The surface this binder covers on 50S ribosomal protein L17, from the Patescibacteria group, is a patch of helices and loops where leucines, isoleucines and alanines lie among lysines and arginines. The binder is a helical miniprotein of 92 residues that meets it mainly through helix 3, the preceding loop and helix 1.

Target sequence: MKHLKRGRKLSRTRKQRKALLKTMLGNFILQERIKTTEAKAKELKEKVEKIISRAKKILAGPKGADLSQVKFLRSQLPRSIKAETLKKIAQRFSGRKGGYTRVVKIGQRRSDGAKMAIIELIKEETHAGKIS

Starting binder: SPEEEKQLEEADRLAAKILAKVIAMMEEVKKSPVEKAIKILKELLAYLKRKREEHRQKENPDPFADFLITLLIAYGEMELEKYREMLAAMNQ

Structures and binding outcomes alike are computed, so they are plausible estimates rather than measurements. Each design makes one replacement in the parent, the best binder so far.

We begin with Asp12Tyr in helix 1, where the aspartate rests against target Leu67 and forms a salt bridge with Arg74. The predicted effect on binding is strongly unfavorable. Tyrosine keeps the Leu67 contact but gives up the salt bridge, which this parent seems to depend on.

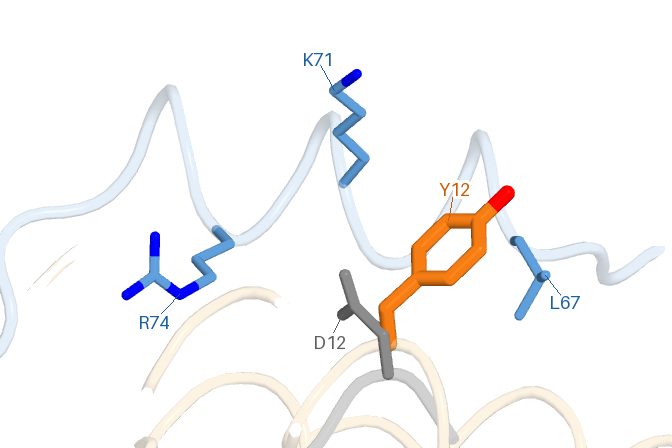
Asp12Tyr beside target Leu67, Lys71 and Arg74, with the old side chain gray, the new one orange and target residues blue. Only one of the repeated predictions is pictured each time, with dashes for its possible hydrogen bonds; a bond that most other predictions lack is treated as absent in the text.

Asp12Trp replaces the same partner of target Leu67 and Arg74. Built into the parent, it is expected to loosen binding greatly. Tryptophan reaches target Leu67, Ser68 and Lys71, but the salt bridge goes, and binder Pro61 and Asp62 lose their polar links to target Arg79. The added packing apparently cannot make up for that.

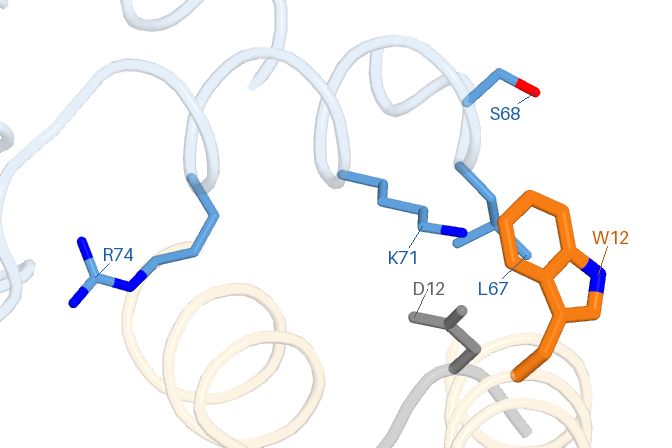
Asp12Trp with target Leu67, Ser68, Lys71 and Arg74.

Phe64Tyr adds a hydroxyl to a helix 3 ring nestled among target Leu73, Arg74, Leu77, Arg79 and Ile81. This weakens the modelled affinity. Tyrosine hydrogen-bonds to the backbone of target Leu77 and Pro78 but no longer lies against Arg79 or Ile81, suggesting that accommodating the hydroxyl costs a better nonpolar fit.

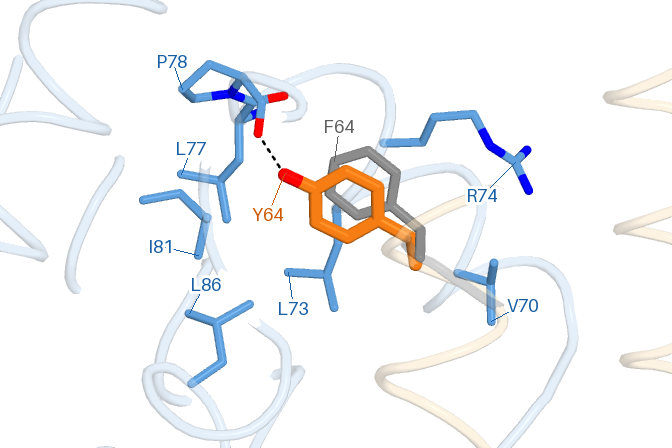
Phe64Tyr among target Leu73, Arg74, Leu77, Pro78 and Ile81.

Leu72Ser shortens a helix 3 side chain that touches target Ile58. For this variant, predicted affinity holds about steady, and the parent is retained. Serine makes no lasting target contact, so the leucine probably contributes little, perhaps because binder Leu68 and Leu71 also cover Ile58.

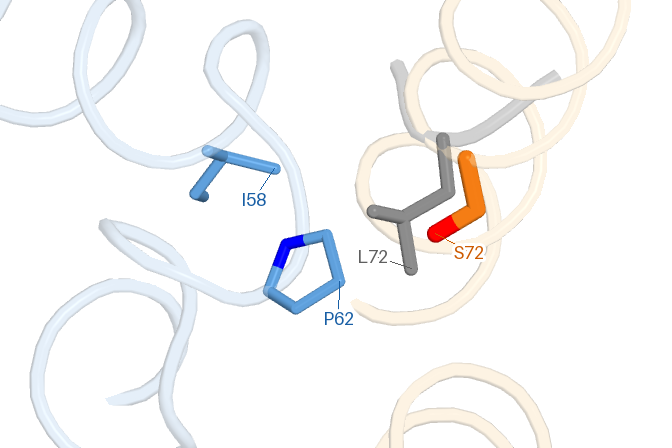
Leu72Ser near target Ile58 and Pro62.

Phe67Asp changes a helix 3 residue that contacts target Ala55, Leu73, Ala83 and Leu86. With this replacement, computed affinity falls sharply. Aspartate keeps only Ala83, and the binder shifts on the target. A short, charged group is probably a poor match for this hydrophobic patch.

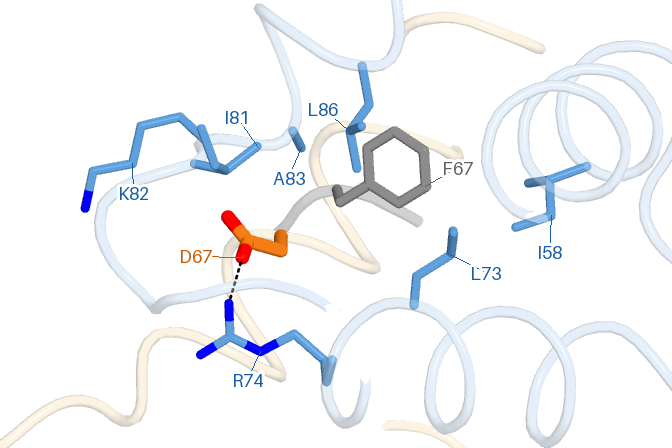
Phe67Asp with target Ile58, Leu73, Ile81, Ala83 and Leu86.

Pro63Glu sits at the start of helix 3, where proline leans on target Arg79. The design is predicted to perform worse than the parent. Glutamate gains a salt bridge to target Lys82 and a hydrogen bond to the Ala83 backbone, while binder Pro61 and Asp62 lose their bonds to Arg79. The rigid proline may hold the loop in position.

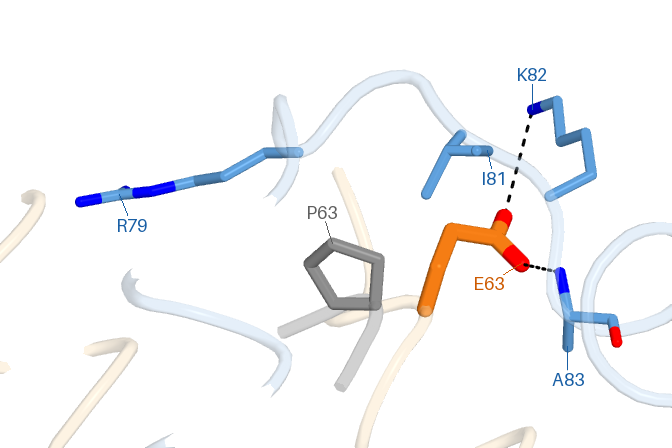
Pro63Glu beside target Arg79, Ile81, Lys82 and Ala83.

Tyr75Phe removes the hydroxyl from a helix 3 ring lying along target Leu59, Ala60, Gly61 and Pro62. The computed effect is roughly neutral, and tyrosine stays. Phenylalanine retains all those contacts except Leu59, so the ring seems to matter more than its hydroxyl.

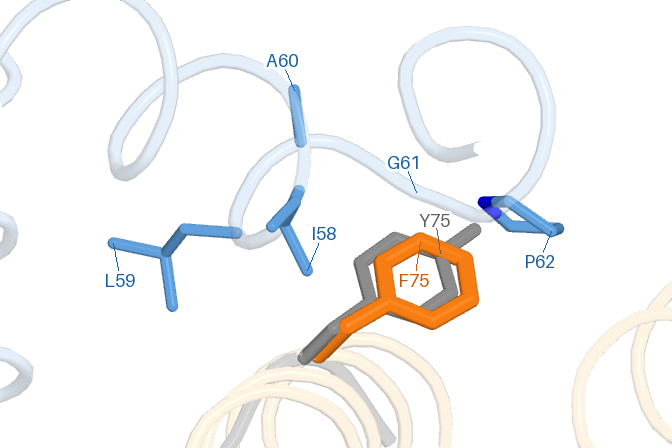
Tyr75Phe alongside target Leu59, Ala60, Gly61 and Pro62.

Asp66Ile alters a helix 3 residue that only grazes target Ala83. Introduced into the parent, it loosens predicted binding considerably. Isoleucine finds no stable partner on the target, and the contacts do not explain the loss.

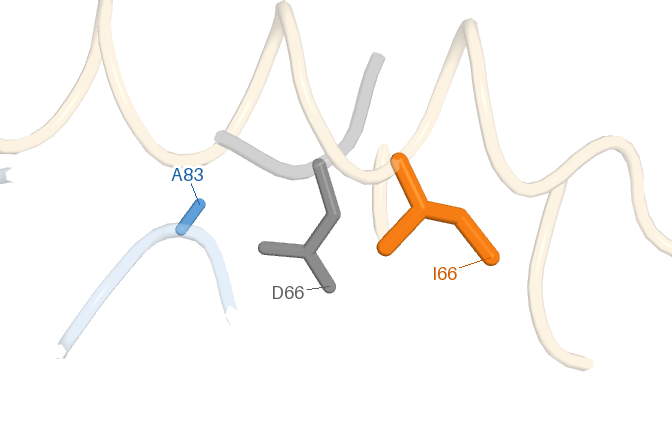
Asp66Ile near target Ala83.

Met26Leu lies in helix 1, where methionine just brushes target Pro62. It leaves the expected affinity much as it is and is not carried forward. Leucine settles against Pro62, apparently for little gain.

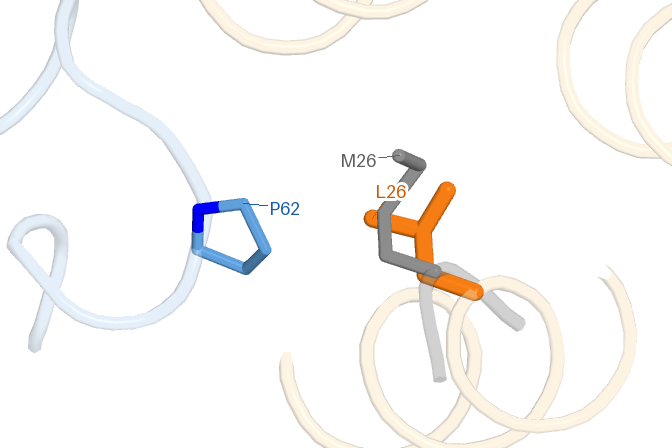
Met26Leu beside target Pro62.

Ile23Ser, one turn earlier in helix 1, replaces a side chain resting on target Pro62. For this variant, predicted affinity improves, and it becomes the parent. Serine scarcely reaches Pro62, while binder Leu19 picks up target Leu67. Less bulk may let the helix sit better, although that Leu19 contact also appears in designs that do not improve, so it cannot be the whole explanation.

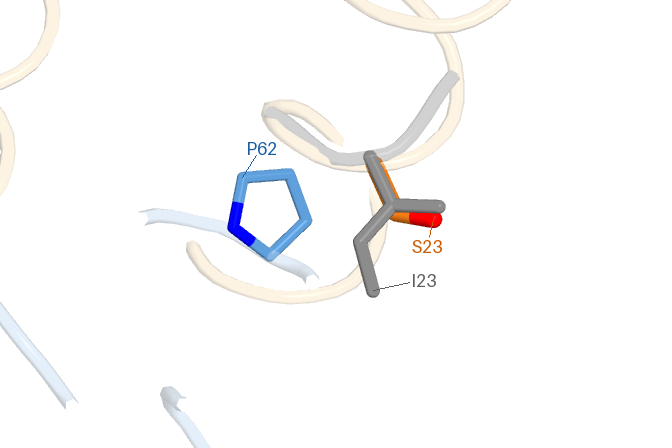
Ile23Ser beside target Pro62.

Phe64Asp exchanges the ring surrounded by target Leu73, Arg74, Leu77, Arg79 and Ile81 for a carboxylate. Modified this way, the binder loses much of its computed affinity. Aspartate touches target Lys71 and pairs with Arg74, the binder moves, and its Asp12 switches from Arg74 to Lys71. As with tyrosine, the likely cost is the loss of phenylalanine's nonpolar fit.

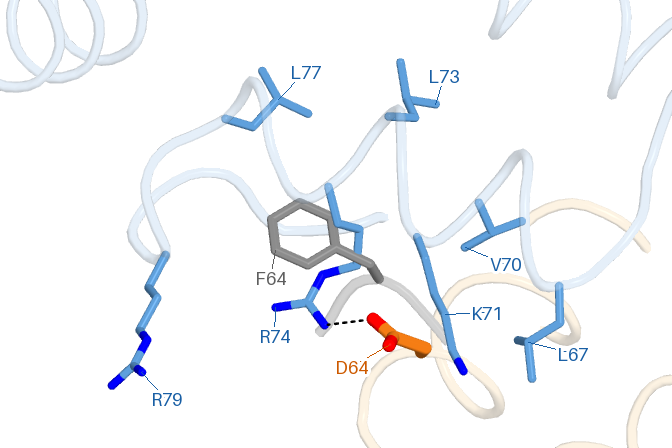
Phe64Asp among target Lys71, Leu73, Arg74, Leu77 and Arg79.

Asp62Trp replaces the loop residue that forms salt bridges with both target Arg74 and Arg79. The design is predicted to perform far worse than the parent. The binder cannot be placed reliably, so there are no new contacts to interpret. Presumably a bulky neutral ring cannot substitute for a small acid between two arginines.

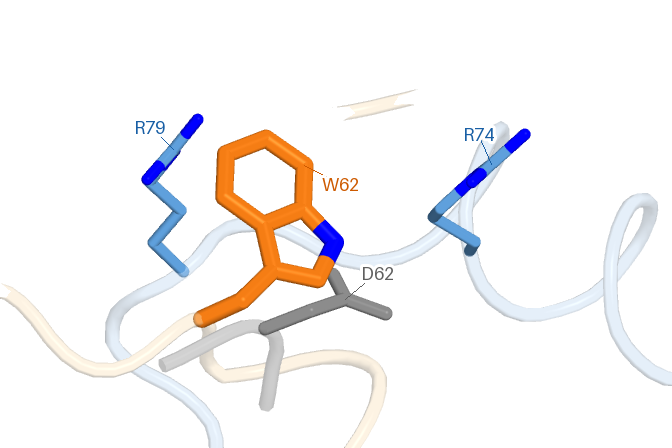
Asp62Trp with target Arg74 and Arg79.

Leu68Val trims a helix 3 side chain that spans target Ile58 and Val70. The modelled effect on binding is unfavorable. Valine reaches only Val70; binder Phe67 also loses the Ile58 contact it has in this parent, and binder Leu19 lets go of target Leu67. Leucine's extra length seems necessary to fill this space.

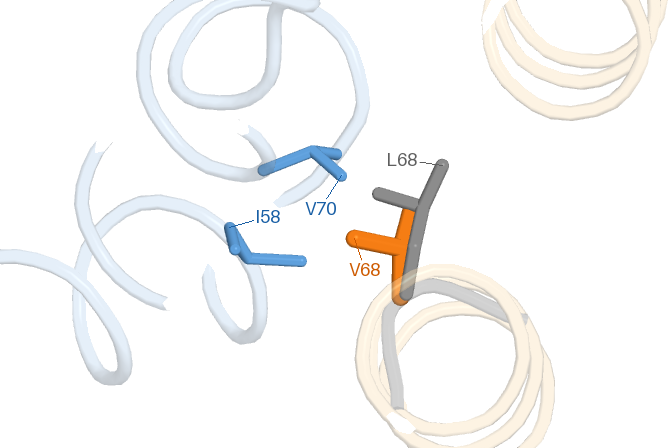
Leu68Val beside target Ile58 and Val70.

Phe67Ile replaces the ring that now contacts target Ala55, Ile58, Leu73, Ala83 and Leu86. Placed in the parent, it is predicted to tighten binding, and it is carried forward with Ser23. Isoleucine touches target Ile81, Ala83 and Leu86. Taken with the aspartate result, this suggests that the site needs a hydrophobic group and that a compact, branched one fits better than a ring.

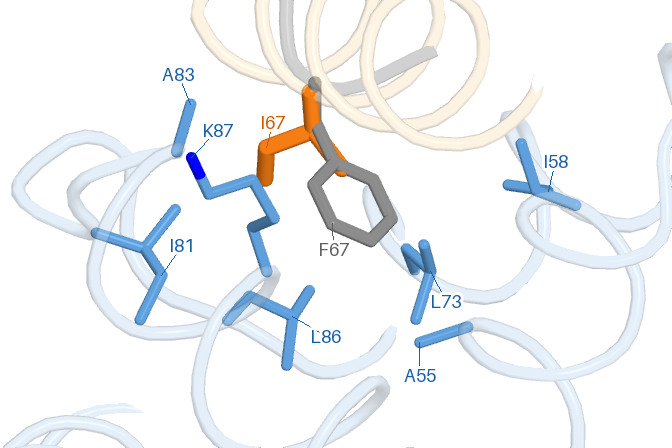
Phe67Ile among target Ala55, Ile58, Leu73, Ile81, Ala83 and Leu86.

Asp12Tyr is now made in the Ile23Ser+Phe67Ile parent, whose aspartate still touches target Leu67 and pairs with Arg74. Expected affinity is about unchanged, and the parent stays. Tyrosine lies against target Leu67, Lys71 and Arg74 and hydrogen-bonds to Arg74, while binder Pro61 loses its backbone bond to target Arg79. The contrast with the earlier Asp12Tyr may reflect these new contacts, or a parent less reliant on position 12.

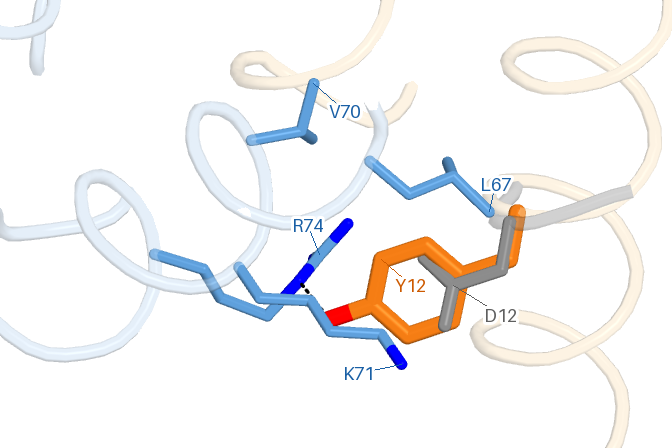
Asp12Tyr with target Leu67, Val70, Lys71 and Arg74.

Asp12Ala cuts that same partner of target Leu67 and Arg74 back to a methyl group. Computed affinity holds roughly steady, and aspartate is retained. Alanine hardly reaches Leu67, and the bond from binder Pro61 to target Arg79 is again lost. Since alanine offers nothing in place of the salt bridge, reduced reliance on this position is the likelier reading.

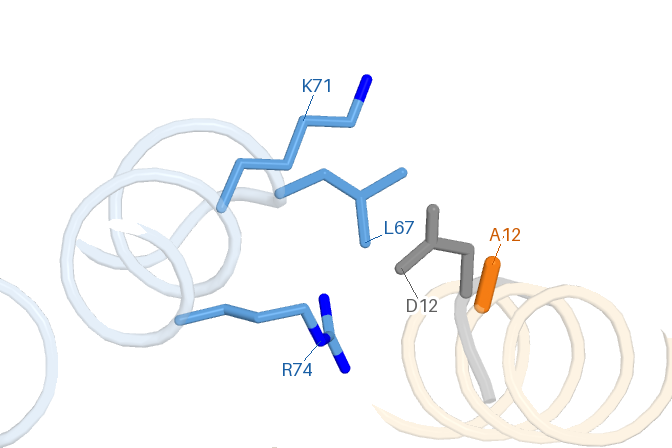
Asp12Ala near target Leu67, Lys71 and Arg74.

The best design overall is Ile23Ser+Phe67Ile, which has a confidently modelled interface and is predicted to bind far better than the start.

Final binder: SPEEEKQLEEADRLAAKILAKVSAMMEEVKKSPVEKAIKILKELLAYLKRKREEHRQKENPDPFADILITLLIAYGEMELEKYREMLAAMNQ

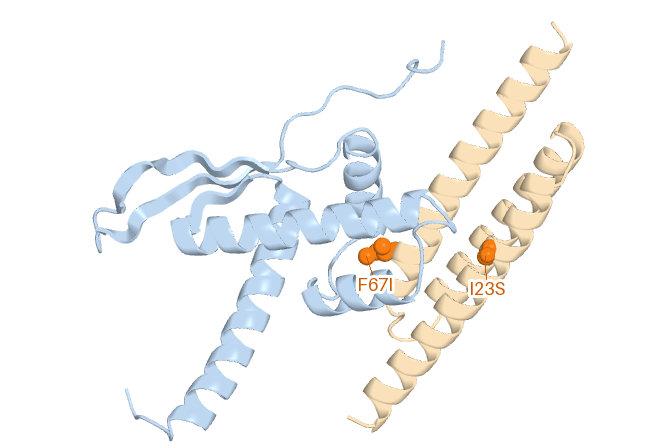
The whole final complex, with the target pale blue, the binder pale orange and the side chains of binder Ser23 and Ile67 as orange spheres.

Against this target, the predictions favor a hydrophobic face on helix 3 with acidic support beside it. On the binder, that means phenylalanine at 64 against target Leu73, Leu77 and Ile81, isoleucine at 67 against target Ile81, Ala83 and Leu86, and leucine at 68 to reach target Ile58. Binder Asp62 pairs with target Arg74 and Arg79, and the adjacent proline at 63 probably steadies it. Serine is preferred to isoleucine at binder position 23, and aspartate is worth keeping at 66, though the contacts fully explain neither preference.

Binder positions 26, 72 and 75 tolerate the replacements tried, while Asp12 matters in the starting design but appears dispensable in the improved one. The predictions disfavor an acid at 64 or 67, a ring hydroxyl at 64, a shorter side chain at 68, a bulky neutral residue at 62, and trading the loop's hold on target Arg79 for a salt bridge elsewhere.